# Mutating an antibody Fv against a Paenibacillus EsaB/YukD family protein

The target was an EsaB/YukD family protein from Paenibacillus: MEYVMVTLKAGTVEADLKLPSEIPVSELLEMLEEPLALKKPQRRRLQAEPLGRILESARSLEEEGVSHGALLTLIGEE

The starting antibody Fv, numbered sequentially along each chain, was: VH: QVQLVQSGAEVKKPGASVKVSCKAFGYNFTRRLIHWVRQAPGQGLEWVGWIFPFIDWTNYAQKFQGRVTMTRDTSISTAYMELSRLRSDDTAVYYCARNIRGNWAFPIWGQGTMVTVSS VL: DIQMTQSPSSVSASVGDRVTIACRASESIGDDLNWYQQRPGKAPQLLIYAASTLHSGVPSRFSGSGSGTDFTLTINSLQPEDFATYYCQQDYGGTITFGGGTKLEIK

Structure prediction before any mutation:
């Protein structure tokens, strides 16, 4: 499985992670809910920098053009 | 069906390290956290930390930061907890546990591994 | 860290009694509170999660209540097999702490 090295920011959590680059963002978000102990999954999204946009849930990080060293911010209401 | 099986008892001297294994059966090992919890003789339960095997992500209780390392080998569905610079008050039963989906309650526990630290 | 305070630390009761065990969190944890039973020499067993949800296979004489900071485990019609130590545990905010335990002795 191919990976991308990112910084994930979610509330008070900030972590450097190797994330799968070829699975949909929606599946990645489902995976991330477990270690982040998210209680009210809503339409959560990832905002990527330096790309400067919110990623499409049906597309992968690779398809969206997320590069190593990107900042991914978890946004949306709990 | 779903089961966690741990390595056998260990006897160590102060200053040594110990590495406990936890082999998972009956579910997708990478998709759930593995937590480690210890219990000194006659004492309560103390959370040590967790590992998320899918991406090798760890979170340790502050008390154990700098002394604990959690790893995994996904090819054999096994998690490990290593505790270094052991001292006598690290004598405890060490459990691995798996949480409920979407909740950090623990319906599944390993049988426990006794670690004795004595001079 | 969120501290979990259990009371009482021990209790003696007779078969058929109703027993109540309290757990208090140092800050609000919503309903992120779980209860365990541990028999001597055994791993803990999950009784209740999310404050009041009975885990599969747990007898209906066990119930949990509370939210925020104050939580209660109740055992109605105590049975001989209920001799054990009971622990509460919070899972709020990405950390885990256990209460100190309540030892239940049955005659």
């Amino acid at each position: 499985m191919e990976y991308v090295m990112v910084t994930l920011k979610a509330g008070t959590v900030e972590a450097d992670l190797k994330l799968p680059s070829e699975i949909p963002v929606s599946e990645l978000l489902e995976m991330l809910e477990e270690p982040l102990a998210l209680k009210k999954p809503q339409r959560r999204r990832l905002q990527a920098e330096p790309l400067g946009r919110i990623l499409e849930s049906a597309r992968s990080l690779e398809e969206e053009g997320v590069s190593h060293g990107a900042l991914l911010t978890l946004i949306g209401e709990e | 069906q779903v089961q966690l099986v741990q390595s056998g008892a260990e006897v160590k001297k102060p200053g040594a390290s110990v590495k406990v294994s936890c082999k998972a059966f009956g579910y997708n090992f990478t998709r759930r956290l593995i937590h480690w919890v210890r219990q000194a003789p006659g004492q309560g339960l103390e959370w040590v930390g967790w590992i998320f095997p899918f991406i090798d992500w760890t979170n340790y209780a502050q008390k154990f930061q700098g002394r604990v390392t959690m790893t995994r080998d996904t090819s054999i569905s096994t998690a490990y907890m290593e505790l270094s610079r052991l001292r006598s008050d690290d004598t405890a039963v060490y459990y691995c546990a798996r949480n409920i989906r979407g909740n950090w309650a623990f319906p599944i526990w390993g049988q426990g591994t006794m670690v004795t630290v004595s001079s | 860290d969120i501290q979990m305070t259990q009371s009482p630390s021990s209790v003696s009761a007779s078969v058929g009694d109703r027993v109540t065990i309290a757990c208090r969190a140092s800050e609000s944890i919503g309903d992120d509170l779980n209860w365990y039973q541990q028999r001597p020499g055994k791993a803990p067993q999950l009784l209740i999660y999310a404050a009041s949800t009975l885990h599969s296979g747990v007898p209906s004489r066990f119930s949990g209540s509370g939210s925020g900071t104050d939580f209660t485990l109740t055992i109605n019609s105590l049975q001989p097999e209920d001799f054990a130590t009971y622990y509460c545990q919070q899972d709020y905010g990405g950390t885990i702490t256990f209460g100190g335990g309540t030892k239940l002795e049955i005659k």

The site combined target strand residues A15, L17 and P20 with a helical stretch containing M31, L32, E34, P35 and L36. Heavy-chain L33, W50, F52, F54, I55, W57 and W104 covered this largely hydrophobic surface. Heavy-chain N99 hydrogen-bonded to target E34, and light-chain D32 formed a salt bridge with target K39. All structures and binding outcomes here were predicted in silico, not measured.

## Step 1. Heavy-chain W57Q and G102S

Predicted affinity fell sharply with heavy-chain W57Q and G102S, leaving the starting design as the incumbent. In CDR-H2, W57 had spanned target A15, L17, L32, P35 and L36, whereas G102 in CDR-H3 had only grazed the surface. The variant could not be placed reliably on the target. Losing the broad indole ring was a likely cause, although the mutations were not separated.

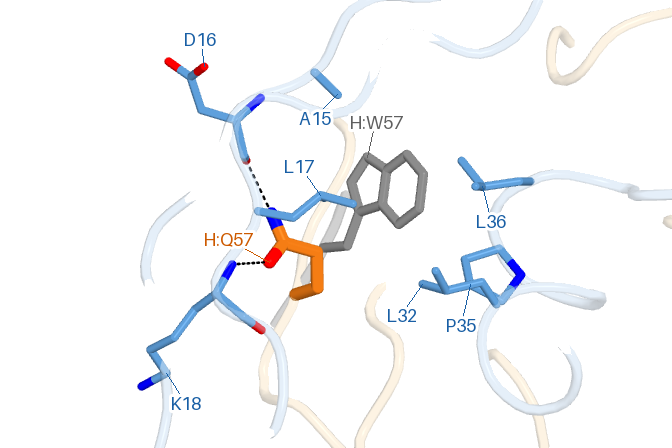
Heavy-chain W57Q near target L17, L32 and P35, with the old side chain gray, the new one orange and target residues blue. Only one of the repeated predictions is pictured each time, with dashes for its possible hydrogen bonds; the discussion ignores those that don't recur across predictions.

## Step 2. Heavy-chain G102K

Heavy-chain G102K was predicted to stabilize the complex and was carried forward. Where glycine had brushed target E34 and K39, lysine lay against target E33 and formed a salt bridge with it. Heavy-chain W57 also reached target V13. Either gain may have helped in this background.

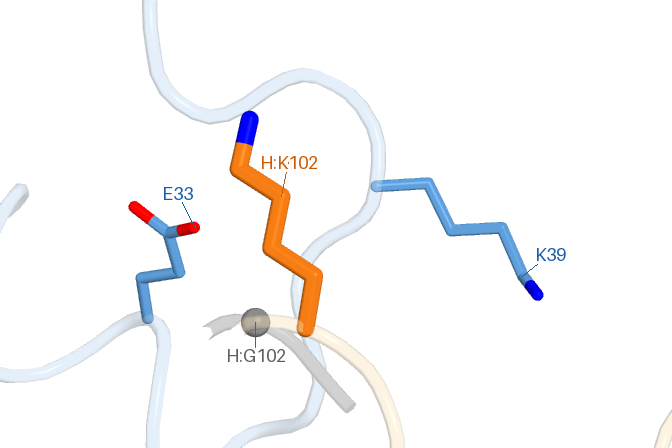
Heavy-chain G102K with target E33 and K39.

## Step 3. Light-chain G93R

With light-chain G93R, predicted affinity rose, and the variant became the incumbent. Neither residue at this CDR-L3 position held a lasting contact with the target. Elsewhere, light-chain D91 gained a salt bridge to target K39 and heavy-chain W104 settled against target A37, while heavy-chain K102 lost its packing against target E33. The benefit was perhaps indirect, since replacing glycine can restrict a loop's motion.

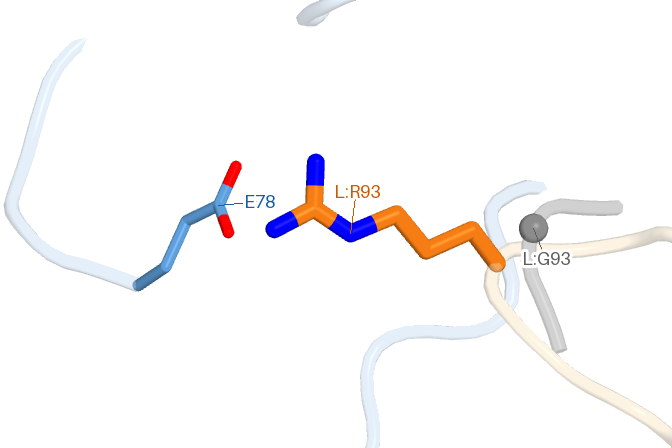
Light-chain G93R with target E78.

## Step 4. Heavy-chain L33H

Heavy-chain L33H was predicted to destabilize the complex severely and was dropped. This CDR-H1 leucine had rested against target E34 and P35, with a backbone hydrogen bond to E34. No dependable binding geometry emerged for histidine, whose flat, polar ring may have fitted poorly in a space suited to an aliphatic chain.

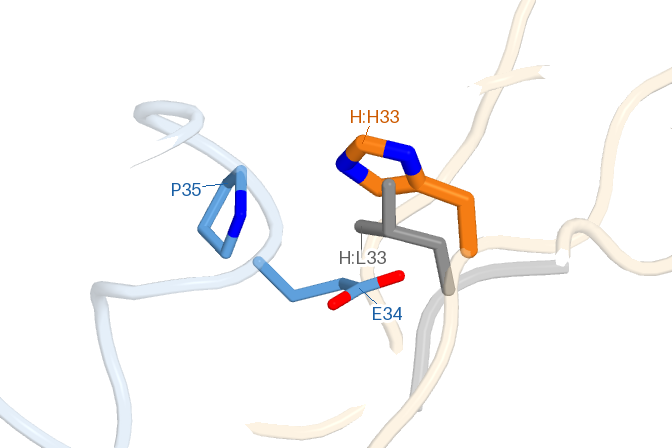
Heavy-chain L33H with target E34 and P35.

## Step 5. Heavy-chain L33M and I55A

Combining heavy-chain L33M and I55A greatly decreased predicted affinity, so the incumbent stayed. Methionine preserved the leucine's contacts. In CDR-H2, however, I55 had sat against target L17 and L19, and alanine only skimmed K18 and L19. Both light-chain salt bridges to target K39 disappeared, although heavy-chain W57 gained contact with target L32. The contacts suggested lost strand packing as a cause, without clearing L33M.

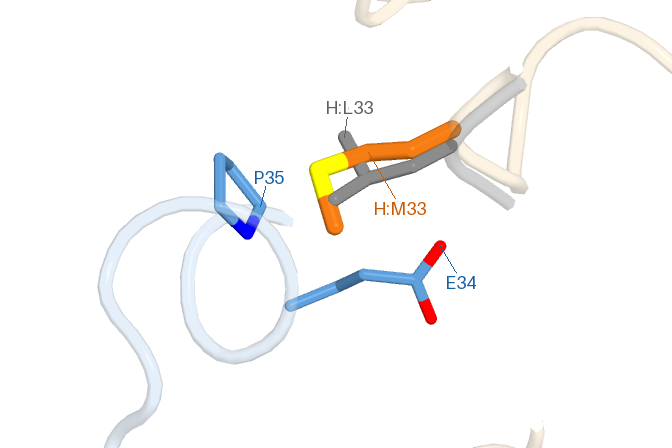
Heavy-chain L33M with target E34 and P35.

## Step 6. Heavy-chain F52D

After heavy-chain F52D, predicted affinity fell far below the incumbent's. The CDR-H2 phenylalanine had bridged target M31 and P35, but aspartate reached only P35. The backbone hydrogen bond between heavy-chain L33 and target E34 was lost, as was the light-chain D91 salt bridge. A short carboxylate probably covered too little of this nonpolar surface and was costly to strip of water.

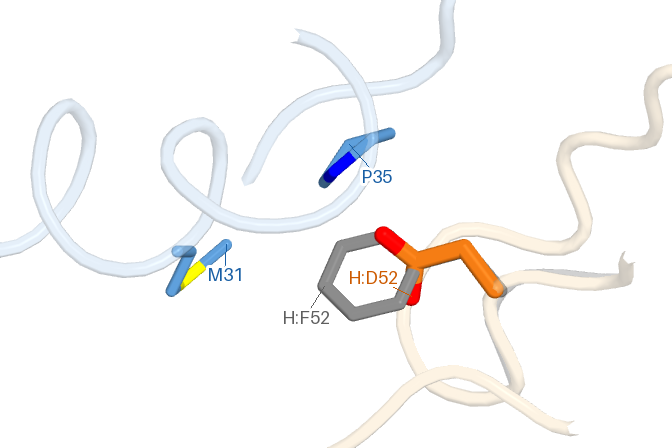
Heavy-chain F52D with target M31 and P35.

## Step 7. Heavy-chain I55Y

Heavy-chain I55Y brought a large decrease in predicted affinity and was not kept. Tyrosine contacted target K18, L19 and P20 but gave up L17. Heavy-chain W57 lost target V13, and the heavy-chain L33 hydrogen bond and light-chain D91 salt bridge also went. The bulkier side chain may have shifted its neighbours out of position.

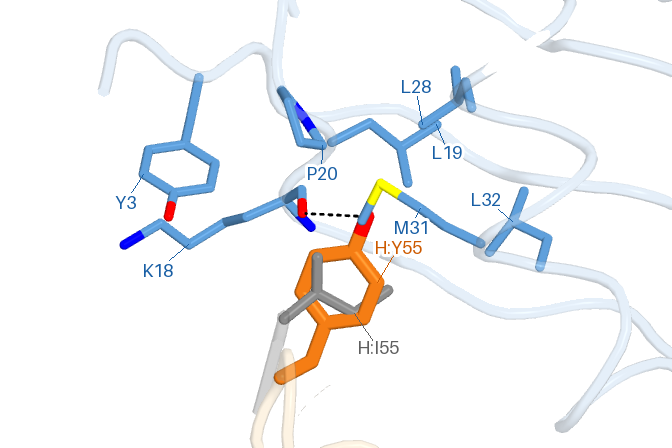
Heavy-chain I55Y with target K18, L19, P20 and nearby residues.

## Step 8. Light-chain G94Y

Light-chain G94Y was predicted to destabilize the complex, and the incumbent remained. The CDR-L3 glycine had made only glancing contact with target A37, whereas tyrosine lay against target V13 and L36. Meanwhile, heavy-chain L33 lost its backbone hydrogen bond to target E34. The added packing possibly came at the expense of the existing fit.

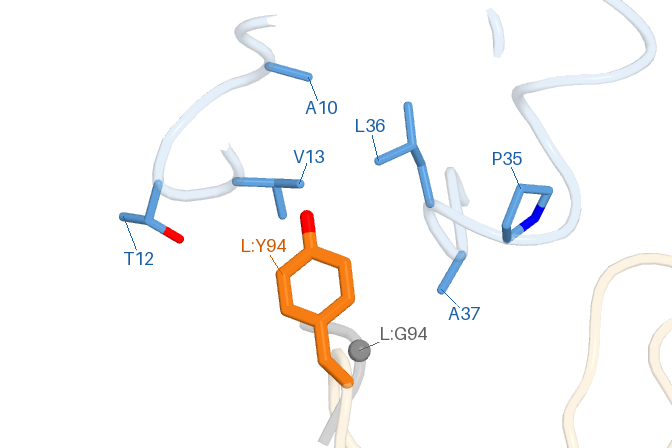
Light-chain G94Y with target V13, L36, A37 and nearby residues.

## Step 9. Heavy-chain W50P and light-chain R93K

Pairing heavy-chain W50P with light-chain R93K made predicted affinity fall steeply, and neither was retained. W50 in CDR-H2 had leaned on target P35, while R93 had no stable target partner. The variant's placement was too uncertain to assign contacts. Proline removed an aromatic face and may have distorted the backbone, making it the likelier, though unproven, cause.

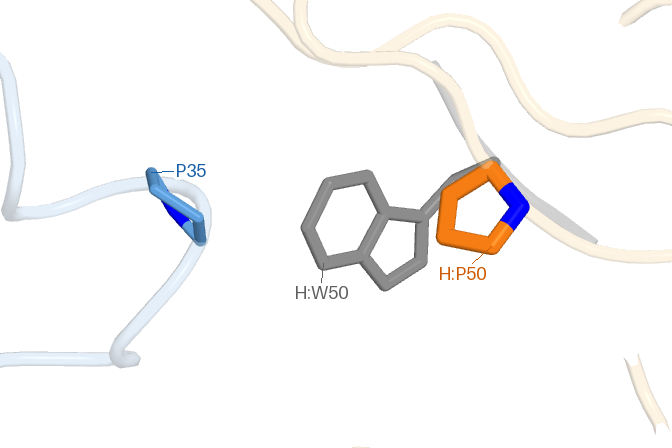
Heavy-chain W50P with target P35.

## Step 10. Heavy-chain I55G

Heavy-chain I55G was predicted to destabilize the complex strongly and was discarded. Packing against target L17 and L19 gave way to a faint contact with K18. Heavy-chain W57 lost target V13, heavy-chain W104 lost target A37, and light-chain D32 lost its salt bridge. This single mutation suggested that isoleucine helped seat the wider interface.

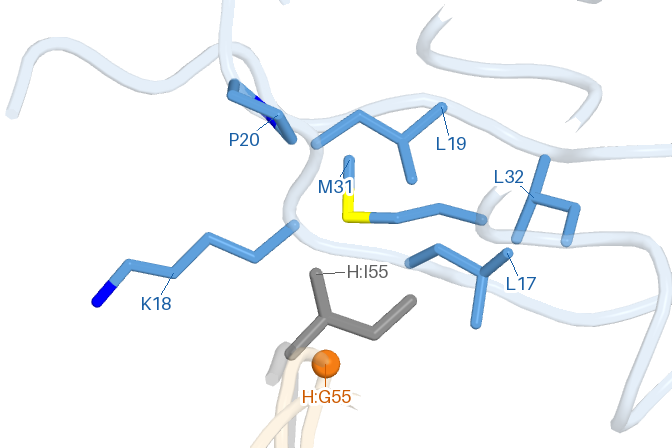
Heavy-chain I55G with target L17, K18, L19 and nearby residues.

## Step 11. Heavy-chain I55F and N103G

Predicted affinity decreased with heavy-chain I55F and N103G, leaving the incumbent in place. Phenylalanine contacted target L19, P20, L28, M31 and L32, yet, like the other replacements for I55, it missed L17. In CDR-H3, N103G removed a marginal contact with target K39, and light-chain D91 lost its bridge to that lysine. Either mutation could have been responsible.

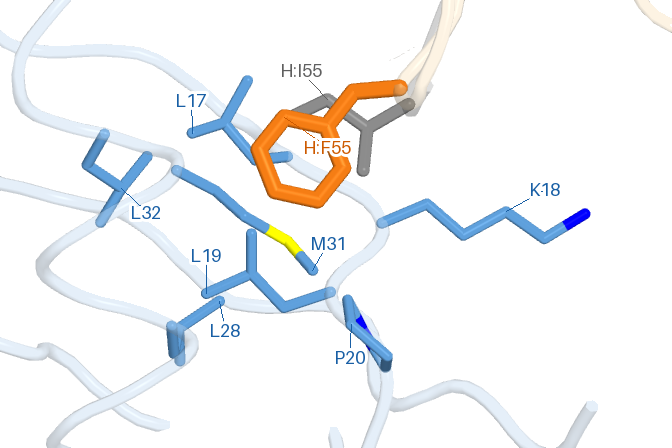
Heavy-chain I55F with target L17, L19, M31 and nearby residues.

## Step 12. Heavy-chain N99A and light-chain I96V

Predicted affinity increased with heavy-chain N99A and light-chain I96V, and both joined the incumbent. By this stage N99 in CDR-H3 only grazed target E34, as did the alanine. Neither isoleucine nor valine in CDR-L3 engaged the target consistently. Heavy-chain K102 regained its packing against target E33, while light-chain D91 lost its salt bridge. These contacts did not explain the increase or show which mutation mattered.

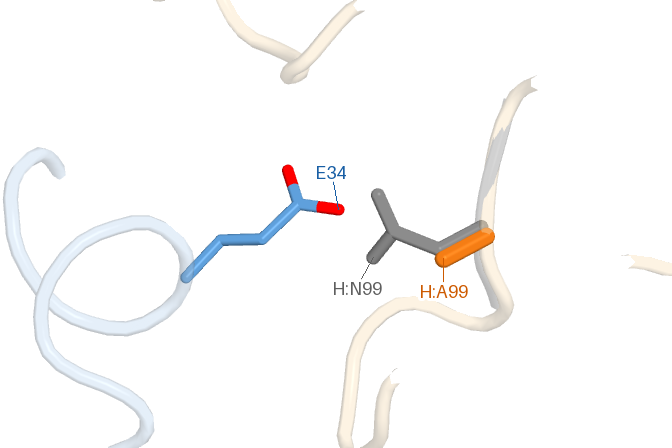
Heavy-chain N99A with target E34.

## Step 13. Heavy-chain I34V

Heavy-chain I34V left predicted affinity essentially unchanged and was not adopted. This CDR-H1 position had no persistent target contact before or after. Heavy-chain W104 gained packing against target E34, while heavy-chain K102 lost packing against target E33. Removing a methyl group here appeared to be tolerated.

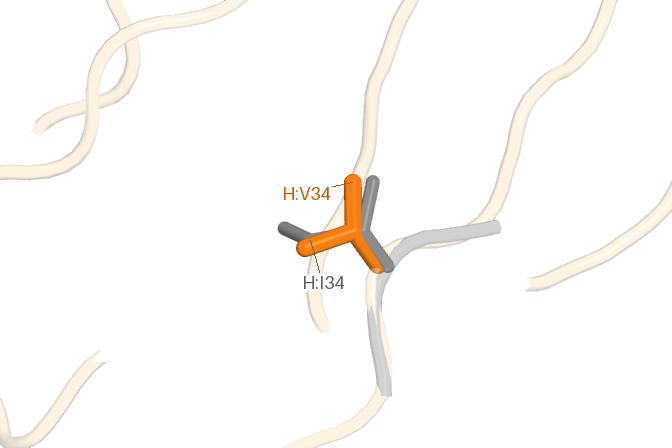
Heavy-chain I34V, with no target residue near enough to draw.

## Step 14. Heavy-chain K102G

Predicted affinity held roughly steady with the heavy-chain reversion K102G, so the incumbent kept lysine. Glycine surrendered both the packing and the salt bridge with target E33 and merely brushed target K39. The advantage seen in step 2 therefore seemed to depend on background, and the intervening mutations may have made lysine dispensable.

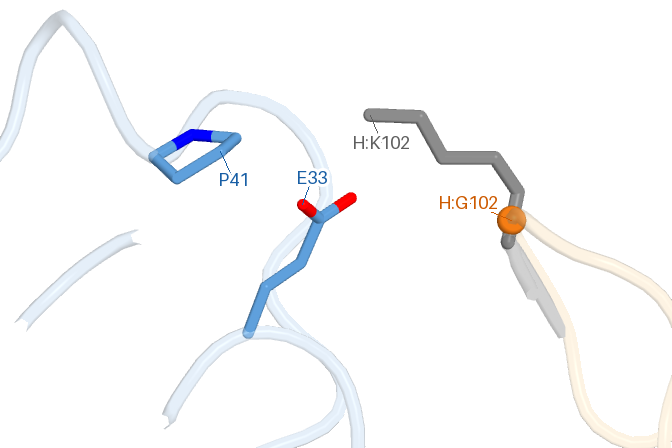
Heavy-chain K102G with target E33 and P41.

## Step 15. Heavy-chain R32Y and I100H

Together, heavy-chain R32Y and I100H were predicted to destabilize the complex greatly, and both were dropped. R32 in CDR-H1 had formed a salt bridge with target E34, which tyrosine scarcely reached. Position 100 in CDR-H3 only skimmed E34 with either side chain. Losing the charge pair was a plausible cause, but histidine may also have contributed.

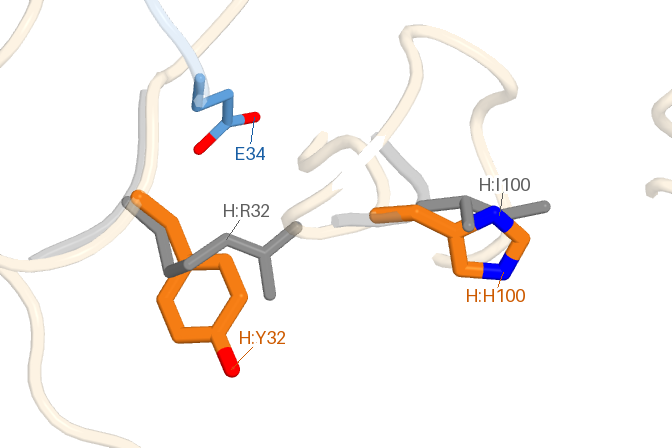
Heavy-chain R32Y and I100H with target E34.

## The final design and what the target wanted

The best design, from step 12, carried heavy-chain N99A and G102K with light-chain G93R and I96V: VH: QVQLVQSGAEVKKPGASVKVSCKAFGYNFTRRLIHWVRQAPGQGLEWVGWIFPFIDWTNYAQKFQGRVTMTRDTSISTAYMELSRLRSDDTAVYYCARAIRKNWAFPIWGQGTMVTVSS VL: DIQMTQSPSSVSASVGDRVTIACRASESIGDDLNWYQQRPGKAPQLLIYAASTLHSGVPSRFSGSGSGTDFTLTINSLQPEDFATYYCQQDYRGTVTFGGGTKLEIK

Its predicted affinity was far above that of the starting design, and its interface was modelled with confidence.

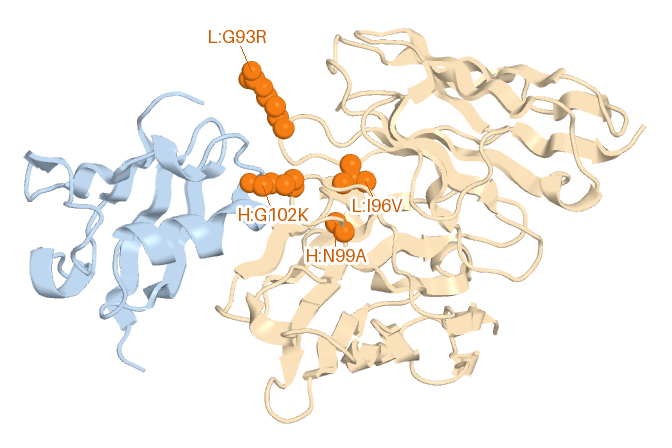
The final complex, with the target pale blue, the binder pale orange and side chains that differ from the start as orange spheres.

The predictions favored a hydrophobic heavy-chain core. L33, W50, F52, W57 and W104 surrounded target P35, F54 covered target P20 and M31, and I55 joined W57 against target L17. The preferred side chains were aromatic at 52, leucine at 33 and isoleucine at 55, with paired mutations also supporting tryptophan at 50 and 57.

Around this core, the favored design matched charges: heavy-chain R32 with target E34, light-chain D32 with target K39 and, dispensably, heavy-chain K102 with target E33. Light-chain R93, and heavy-chain A99 together with light-chain V96, were favored despite little direct contact.

The predictions argued against polar residues or proline in the core, against shrinking or enlarging heavy-chain I55, and against tyrosine at light-chain 94. Reaching more of the target did not by itself raise predicted affinity.